Scientist: The target is a Roadblock/LAMTOR2 domain-containing protein from Labilithrix: MQERRKQRSGSRDEALRLLLESVLRRSEASSIAVVDEYGLVVGGAGDEHELDILGAVAEPAASGPMSEACEQLTNGTDVLSRAVSTAHGTMFLAALGERVPRMHEAARGIERIFAMTG

The starting minibinder is: DEGFLKELRENVQRQLDKAKNEDAEKAIKRFYGKAKFAYLQYQYQRQEILAKSEKMSEEELEEKLEKVEEEFEKEYSELKVEFREEMREAERQ

The predicted pose of the binder on its target:
Amino acid sequence: MQERRKQRSGSRDEALRLLLESVLRRSEASSIAVVDEYGLVVGGAGDEHELDILGAVAEPAASGPMSEACEQLTNGTDVLSRAVSTAHGTMFLAALGERVPRMHEAARGIERIFAMTG
Amino acid sequence: DEGFLKELRENVQRQLDKAKNEDAEKAIKRFYGKAKFAYLQYQYQRQEILAKSEKMSEEELEEKLEKVEEEFEKEYSELKVEFREEMREAERQ
């Protein structure tokens, strides 16, 4: 039971990593992540510290104007974030930067990745 | 970046691998999300102090750095107490 879940998670994790790396390469951003509703980075591409920042601010950034505390963490760099409804709950696709081309296509890719069944 | 946040990420993965129910998973995620935010705020405050350090004596610098560290340690301790209580409640499921 747990072994099968780990195998499914590993395959999903690799698919997510490849997708995010591809999206980041075409973006005007230094990092990109998929973050759950609790701030845990589920997958990411870019600097590890920036992924931690994205984990902390993805939900606030998608929900409206960020608090001063959240804006301090990004130190003036723009955050792009949108909610993505998945089979595993609401996730956030977030990037530290100014532009993510075709962000809606990336979101659909994430939805498909989390729909993968065992 | 090899320090606190790396250990926090590794700990959350180990705890999630052993979590026995959904309430435990939520408690683990809440704790680590809040702890990460608190640590990042602490690091930001520390960098603000260091950026102004040339306008301070060594004693003033040490006092300001110690104060923000103590504030983080207090917050982190409170988060650990909250986490233990949530995990105790999850065990009753």

All structures and binding outcomes here are computed, not measured.

The first variant makes E2→N, E25→V and Y39→I in the binder. What do those residues touch?

Colleague: None has a steady contact with the target. The variant is predicted to bind better and becomes the parent. N2 grazes target H49, while V25 and I39 make no lasting contact. Elsewhere, binder L40 gains packing against target I53, and binder Q41 loosens against target A69. The benefit may be indirect, and no single substitution can take the credit.

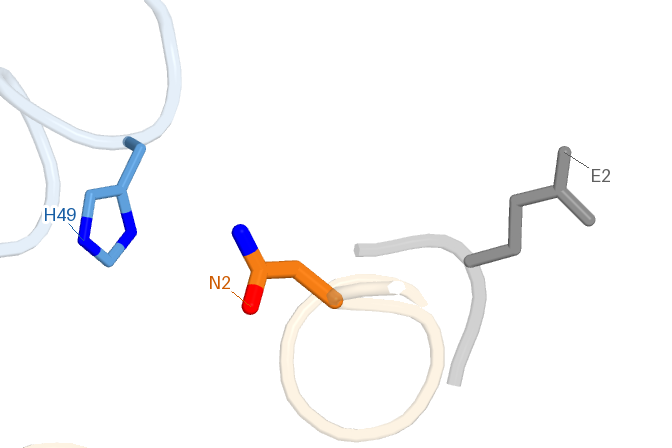
E2→N near target H49, with the old binder laid onto the new pose, the old side chain gray, the new one orange and target residues blue. Only one of the repeated predictions is pictured each time, with dashes for its possible hydrogen bonds; the text counts only contacts that most of the models share.

Scientist: What about R9→K, D17→N and Q41→L?

Colleague: Binder R9 packs against target E48 and forms salt bridges with E48 and D52. D17 has no steady contact, and Q41 only brushes target A69 and L73. The predicted effect is positive, so all three carry forward. K9 keeps the salt bridges, N17 stays off the interface and L41 packs against A69, though binder L40 loses target I53. Leucine plausibly suits that nonpolar patch better than glutamine, but its share isn't isolated.

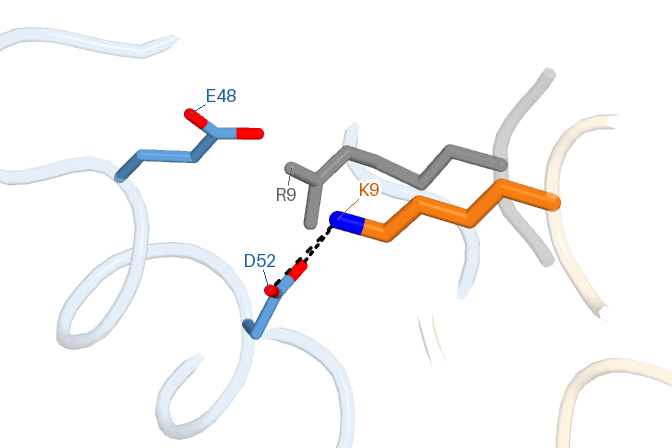
R9→K beside target E48 and D52.

Scientist: Suppose we make just F37→Y.

Colleague: Binder F37, on the second helix, nestles against target A56, A69, C70 and L73. Tyrosine is predicted to bind far worse, with no reliable bound arrangement, so the parent stays. The only addition is a hydroxyl, which probably lacks room or a hydrogen-bond partner in this nonpolar pocket.

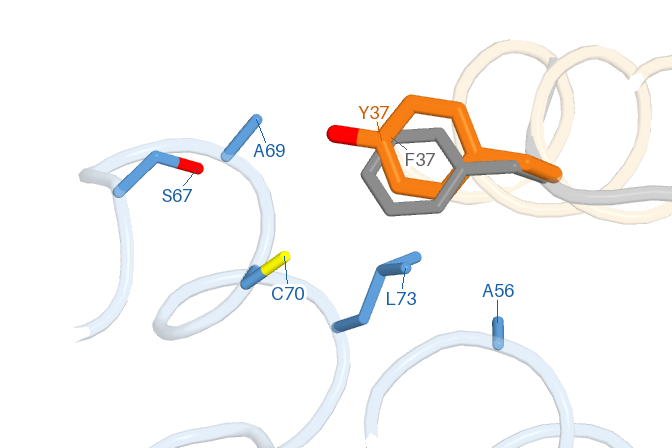
F37→Y among target A56, S67, A69, C70 and L73.

Scientist: How do Y32→D and L40→N fare together?

Colleague: Binder Y32 rests on the target's L40, a loop residue, while the binder's own L40 lies against target D52 and L73. The pair is computed to be strongly unfavorable, and the complex can't be modelled with confidence. Both substitutions put small polar groups where larger side chains cover target leucines, so lost hydrophobic packing is a likely cause.

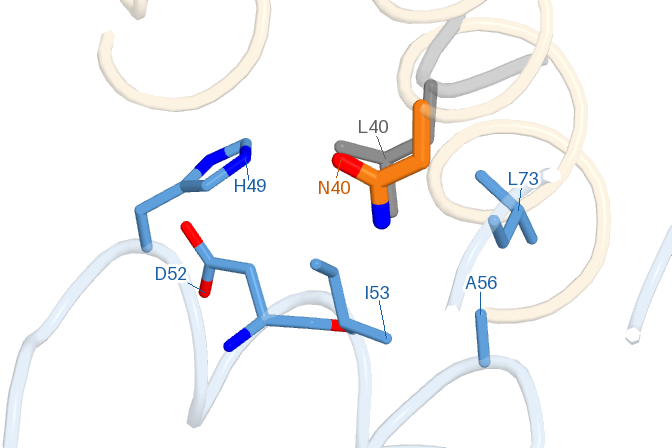
Binder L40→N with target H49, D52, I53, A56 and L73.

Scientist: And L5→E with K26→E?

Colleague: Binder L5, on the first helix, leans on target D52, and K26 lies against target Y38. These substitutions are expected to reduce affinity sharply, and no dependable pose emerges. Both add negative charge facing an acidic surface that includes target D36 and D52. Repulsion is a reasonable guess, though either could be responsible.

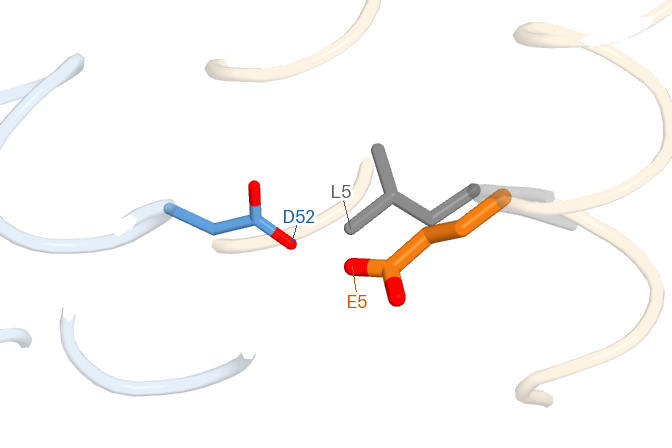
L5→E next to target D52.

Scientist: What happens with K29→F, Y32→F and Q45→N?

Colleague: Binder K29 forms a salt bridge with target D36 and packs against target Y38 and L40. Y32 also touches that leucine, and Q45 skims target Q72. The predicted effect is strongly negative, leaving the binder without a convincing placement. Trading a flexible, charged lysine for a rigid ring may upset the fit against the loop, but the other substitutions could contribute.

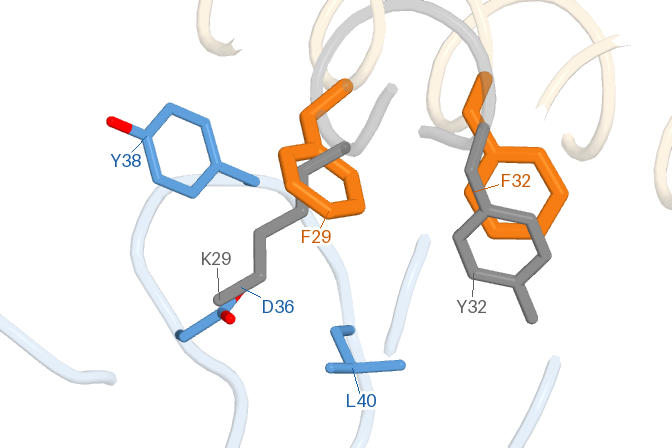
K29→F and Y32→F near target D36, Y38 and L40.

Scientist: Take K36→L, L40→Y and L41→V in the binder.

Colleague: K36 hydrogen-bonds to the backbone of target G39 and packs against target D52. Binder L40 contacts target D52 and L73, and L41 contacts target A69. This variant is predicted to bind much worse, and its docking is uncertain. Tyrosine may be too bulky at 40, and valine is shorter and less suited to a helix than leucine. The result says little about position 36 alone.

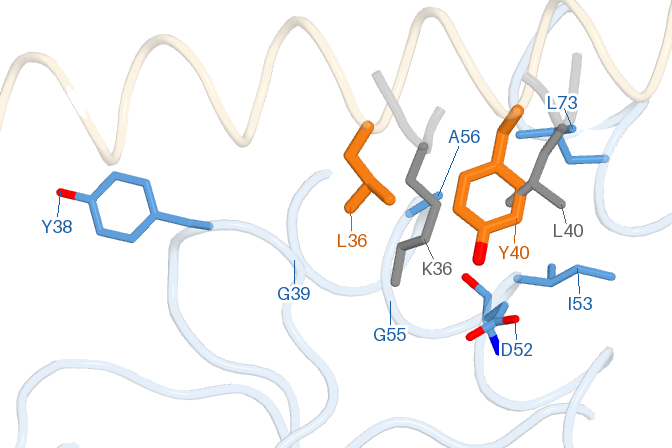
Binder L40→Y and K36→L with target Y38, G39, D52, I53, G55, A56 and L73.

Scientist: What does K29→V do by itself?

Colleague: It replaces the lysine that pairs with target D36 and lies across target Y38 and L40. Valine is computed to be highly unfavorable, with no trustworthy pose. Changing this position alone is therefore enough for a large predicted loss. Neither valine nor phenylalanine offers lysine's long, flexible chain and positive tip, which seem to suit a loop with both nonpolar and acidic groups.

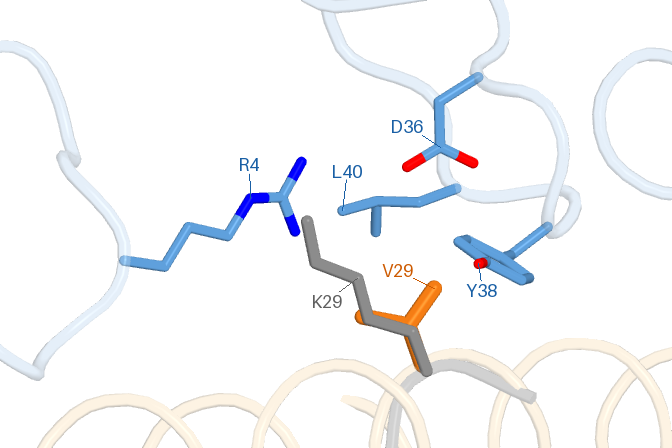
K29→V near target R4, D36, Y38 and L40.

Scientist: How about Y32→L with I49→V?

Colleague: Binder Y32 sits on target L40, and I49 has no steady contact. The pair is expected to enhance affinity, giving a new parent. L32 keeps that packing, and V49 remains off the interface. Binder K36 gains a salt bridge with target D52 but loses its hydrogen bond to target G39, and binder L5 leaves D52. Position 32 apparently needs no aromatic ring, though the gain can't be assigned to either substitution.

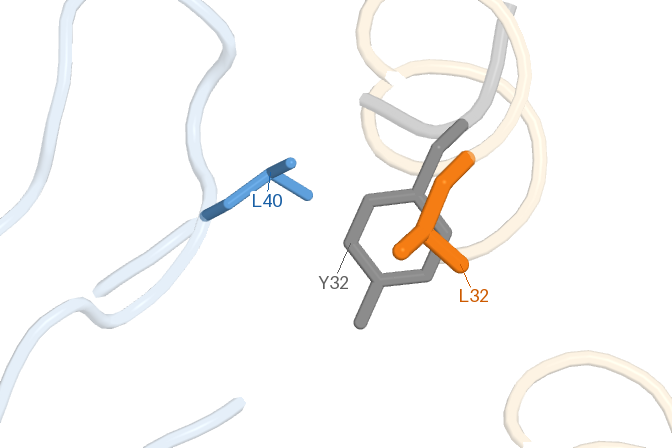
Y32→L against target L40.

Scientist: What if we make G33→I?

Colleague: Binder G33 lightly touches target Y38 and L40. With isoleucine, the variant is predicted to bind far worse and has no credible bound structure. Glycine probably lets the helix sit close to the loop, where a branched side chain would collide. Light contact need not mean spare room.

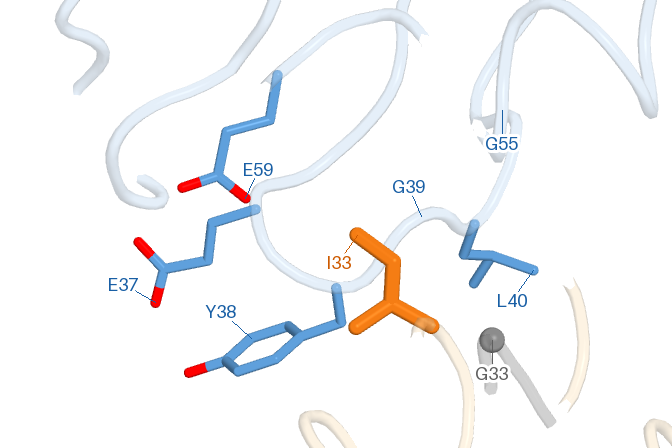
G33→I with target E37, Y38, G39, L40, G55 and E59.

Scientist: Does A51→S matter?

Colleague: Binder A51 is on the second helix, without steady target contact. Predicted binding is essentially unchanged, and the parent is retained. Serine makes no contact either, consistent with a small change away from the interface.

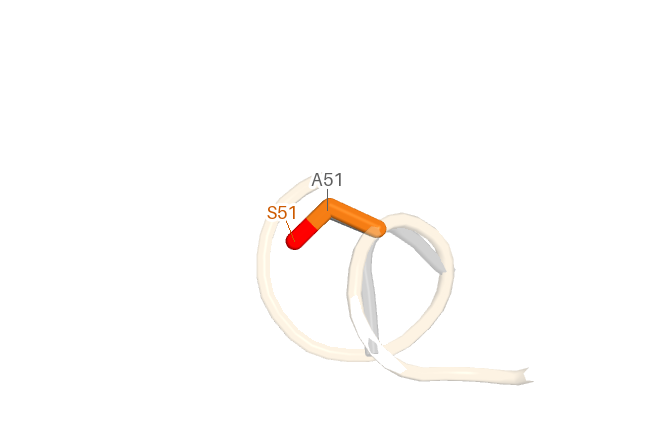
A51→S, with no target residue close enough to draw.

Scientist: What about going back with K9→R?

Colleague: Binder K9 forms salt bridges with target E48 and D52. The predicted effect is neutral, so lysine stays. Arginine keeps only the D52 bridge, and binder K36 stops packing against D52. Either positive residue seems to serve, which suggests the earlier gain involving R9→K owed more to its companion substitutions.

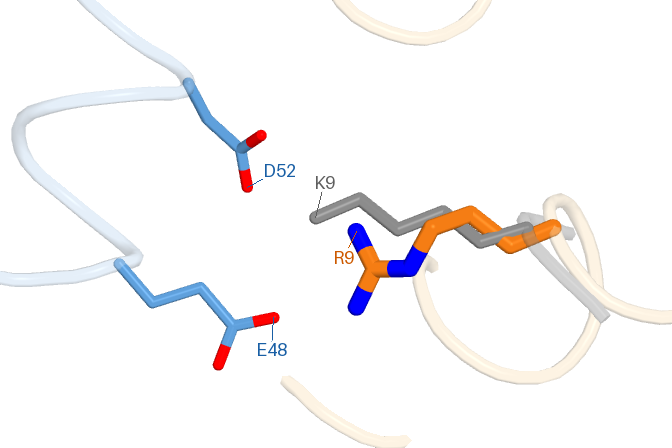
K9→R beside target E48 and D52.

Scientist: And K9→A together with G33→F?

Colleague: Binder K9 pairs with those same acidic residues, and G33 just meets target Y38 and L40. The combination is expected to reduce affinity greatly, and no pose is well supported. Alanine can't form salt bridges, and phenylalanine probably crowds the loop, as isoleucine seems to. Crowding could explain the whole loss, so the cost of removing the charge is unclear.

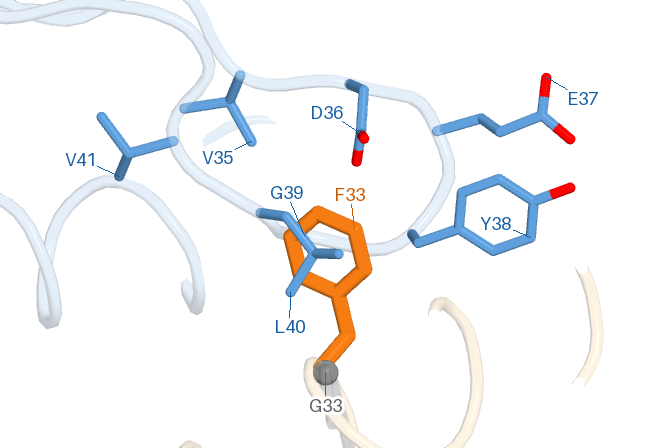
G33→F with target V35, D36, E37, Y38, G39, L40 and V41, the variant laid onto the parent's pose.

Scientist: What does K36→I do alone?

Colleague: In this parent, binder K36 packs against target D52 and forms a salt bridge with it. Isoleucine is predicted to bind far better and is carried forward. I36 only grazes target L40 and D52, while binder L40 regains its packing on target I53. Those contacts don't fully explain so large a gain. A compact nonpolar residue may let the helix settle without the cost of partly burying a charge. In hindsight, the loss in the variant containing K36→L may have come from positions 40 and 41, though leucine and isoleucine differ in shape.

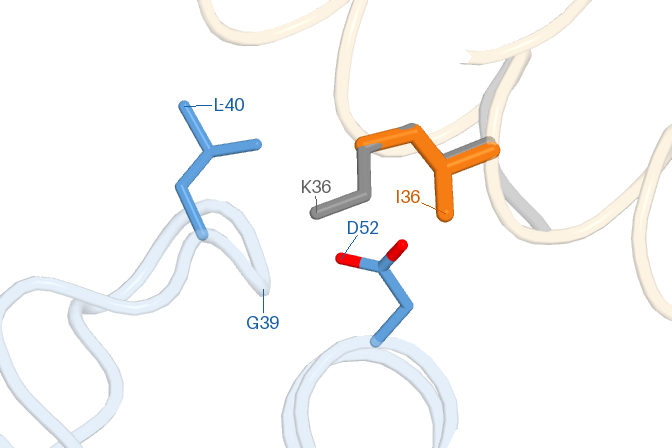
K36→I near target G39, L40 and D52.

Scientist: How do E7→N, E70→A and R92→K compare with the parent?

Colleague: Binder E7 is on the first helix, E70 and R92 are on the third, and none touches the target steadily. Affinity is expected to stay about the same, so they aren't adopted. The replacements also remain off the interface, which probably explains the indifference.

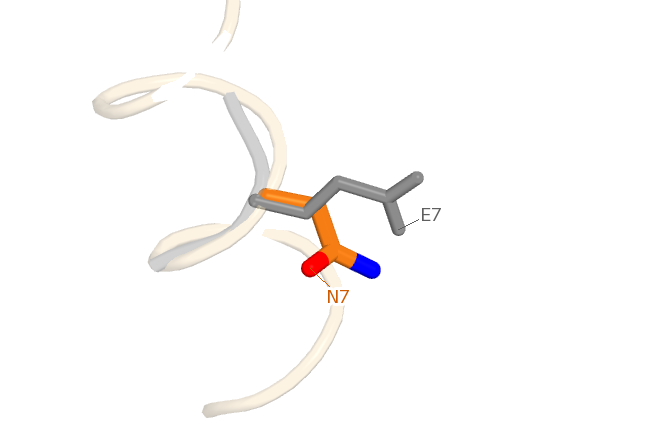
E7→N, with no target residue near enough to show.

Scientist: What about L40→R, L41→F and Q43→N in the binder?

Colleague: L40 packs against target D52, I53 and L73, L41 lies on target A69 and L73, and Q43 brushes target H49. The set is computed to be very unfavorable, with no reliable complex. Arginine might seem a partner for D52, but it would bring charge onto a largely nonpolar patch, and phenylalanine may crowd A69. Every variant replacing binder L40 is predicted to bind much worse, although each changes something else too.

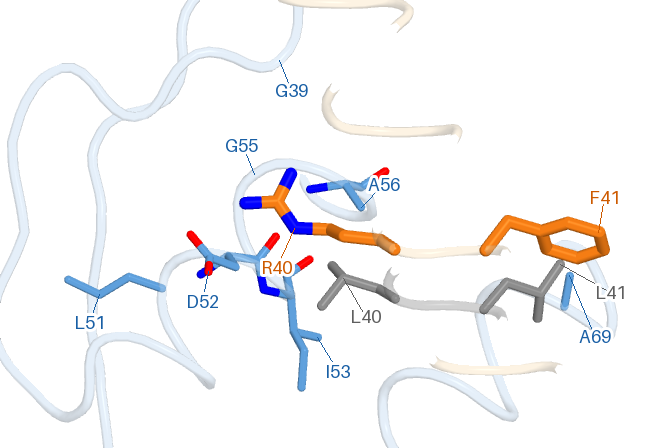
Binder L40→R and L41→F with target G39, L51, D52, I53, G55, A56 and A69.

Scientist: Which design comes out best overall?

Colleague: The K36→I variant, which also carries E2→N, R9→K, D17→N, E25→V, Y32→L, Y39→I, Q41→L and I49→V. It is predicted to bind far better than the starting design, with a confidently modelled interface.

Its sequence is: DNGFLKELKENVQRQLNKAKNEDAVKAIKRFLGKAIFAILLYQYQRQEVLAKSEKMSEEELEEKLEKVEEEFEKEYSELKVEFREEMREAERQ

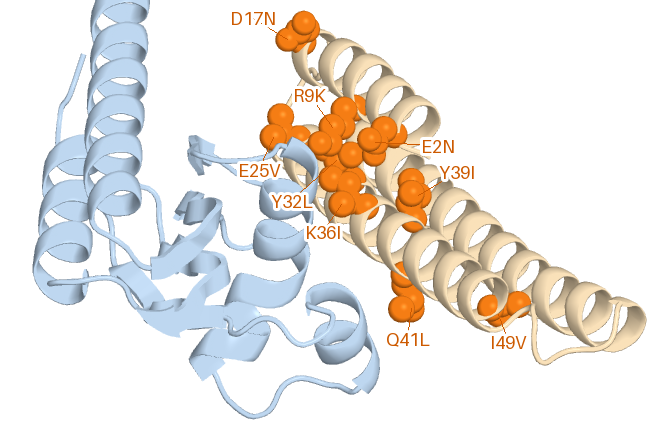
The final complex, with the target pale blue, the binder pale orange and side chains that differ from the start as orange spheres.

Scientist: So what does this target want from a binder?

Colleague: The predictions favor a nonpolar face on the binder's second helix. F37 fills the pocket of target A56, A69, C70 and L73, with binder leucines at 40 and 41 covering target I53, A69 and L73 between them. Binder Y44 extends the contact to target Q72 and N75.

Against the loop holding target Y38 and L40, they favor glycine at binder position 33, lysine at 29 and leucine at 32, with binder K26 and R30 lying on Y38. Isoleucine is preferred to lysine at 36, even at the price of a salt bridge. Lysine or arginine at 9 complements the acidic patch of target E48 and D52.

The clearest things to avoid are a hydroxyl on the ring at 37, bulk at 33 and a short nonpolar residue at 29. With less certainty, since those substitutions come in groups, the predictions also disfavor polar or bulky replacements at binder position 40, aspartate at 32 and added negative charge facing the target's acidic residues.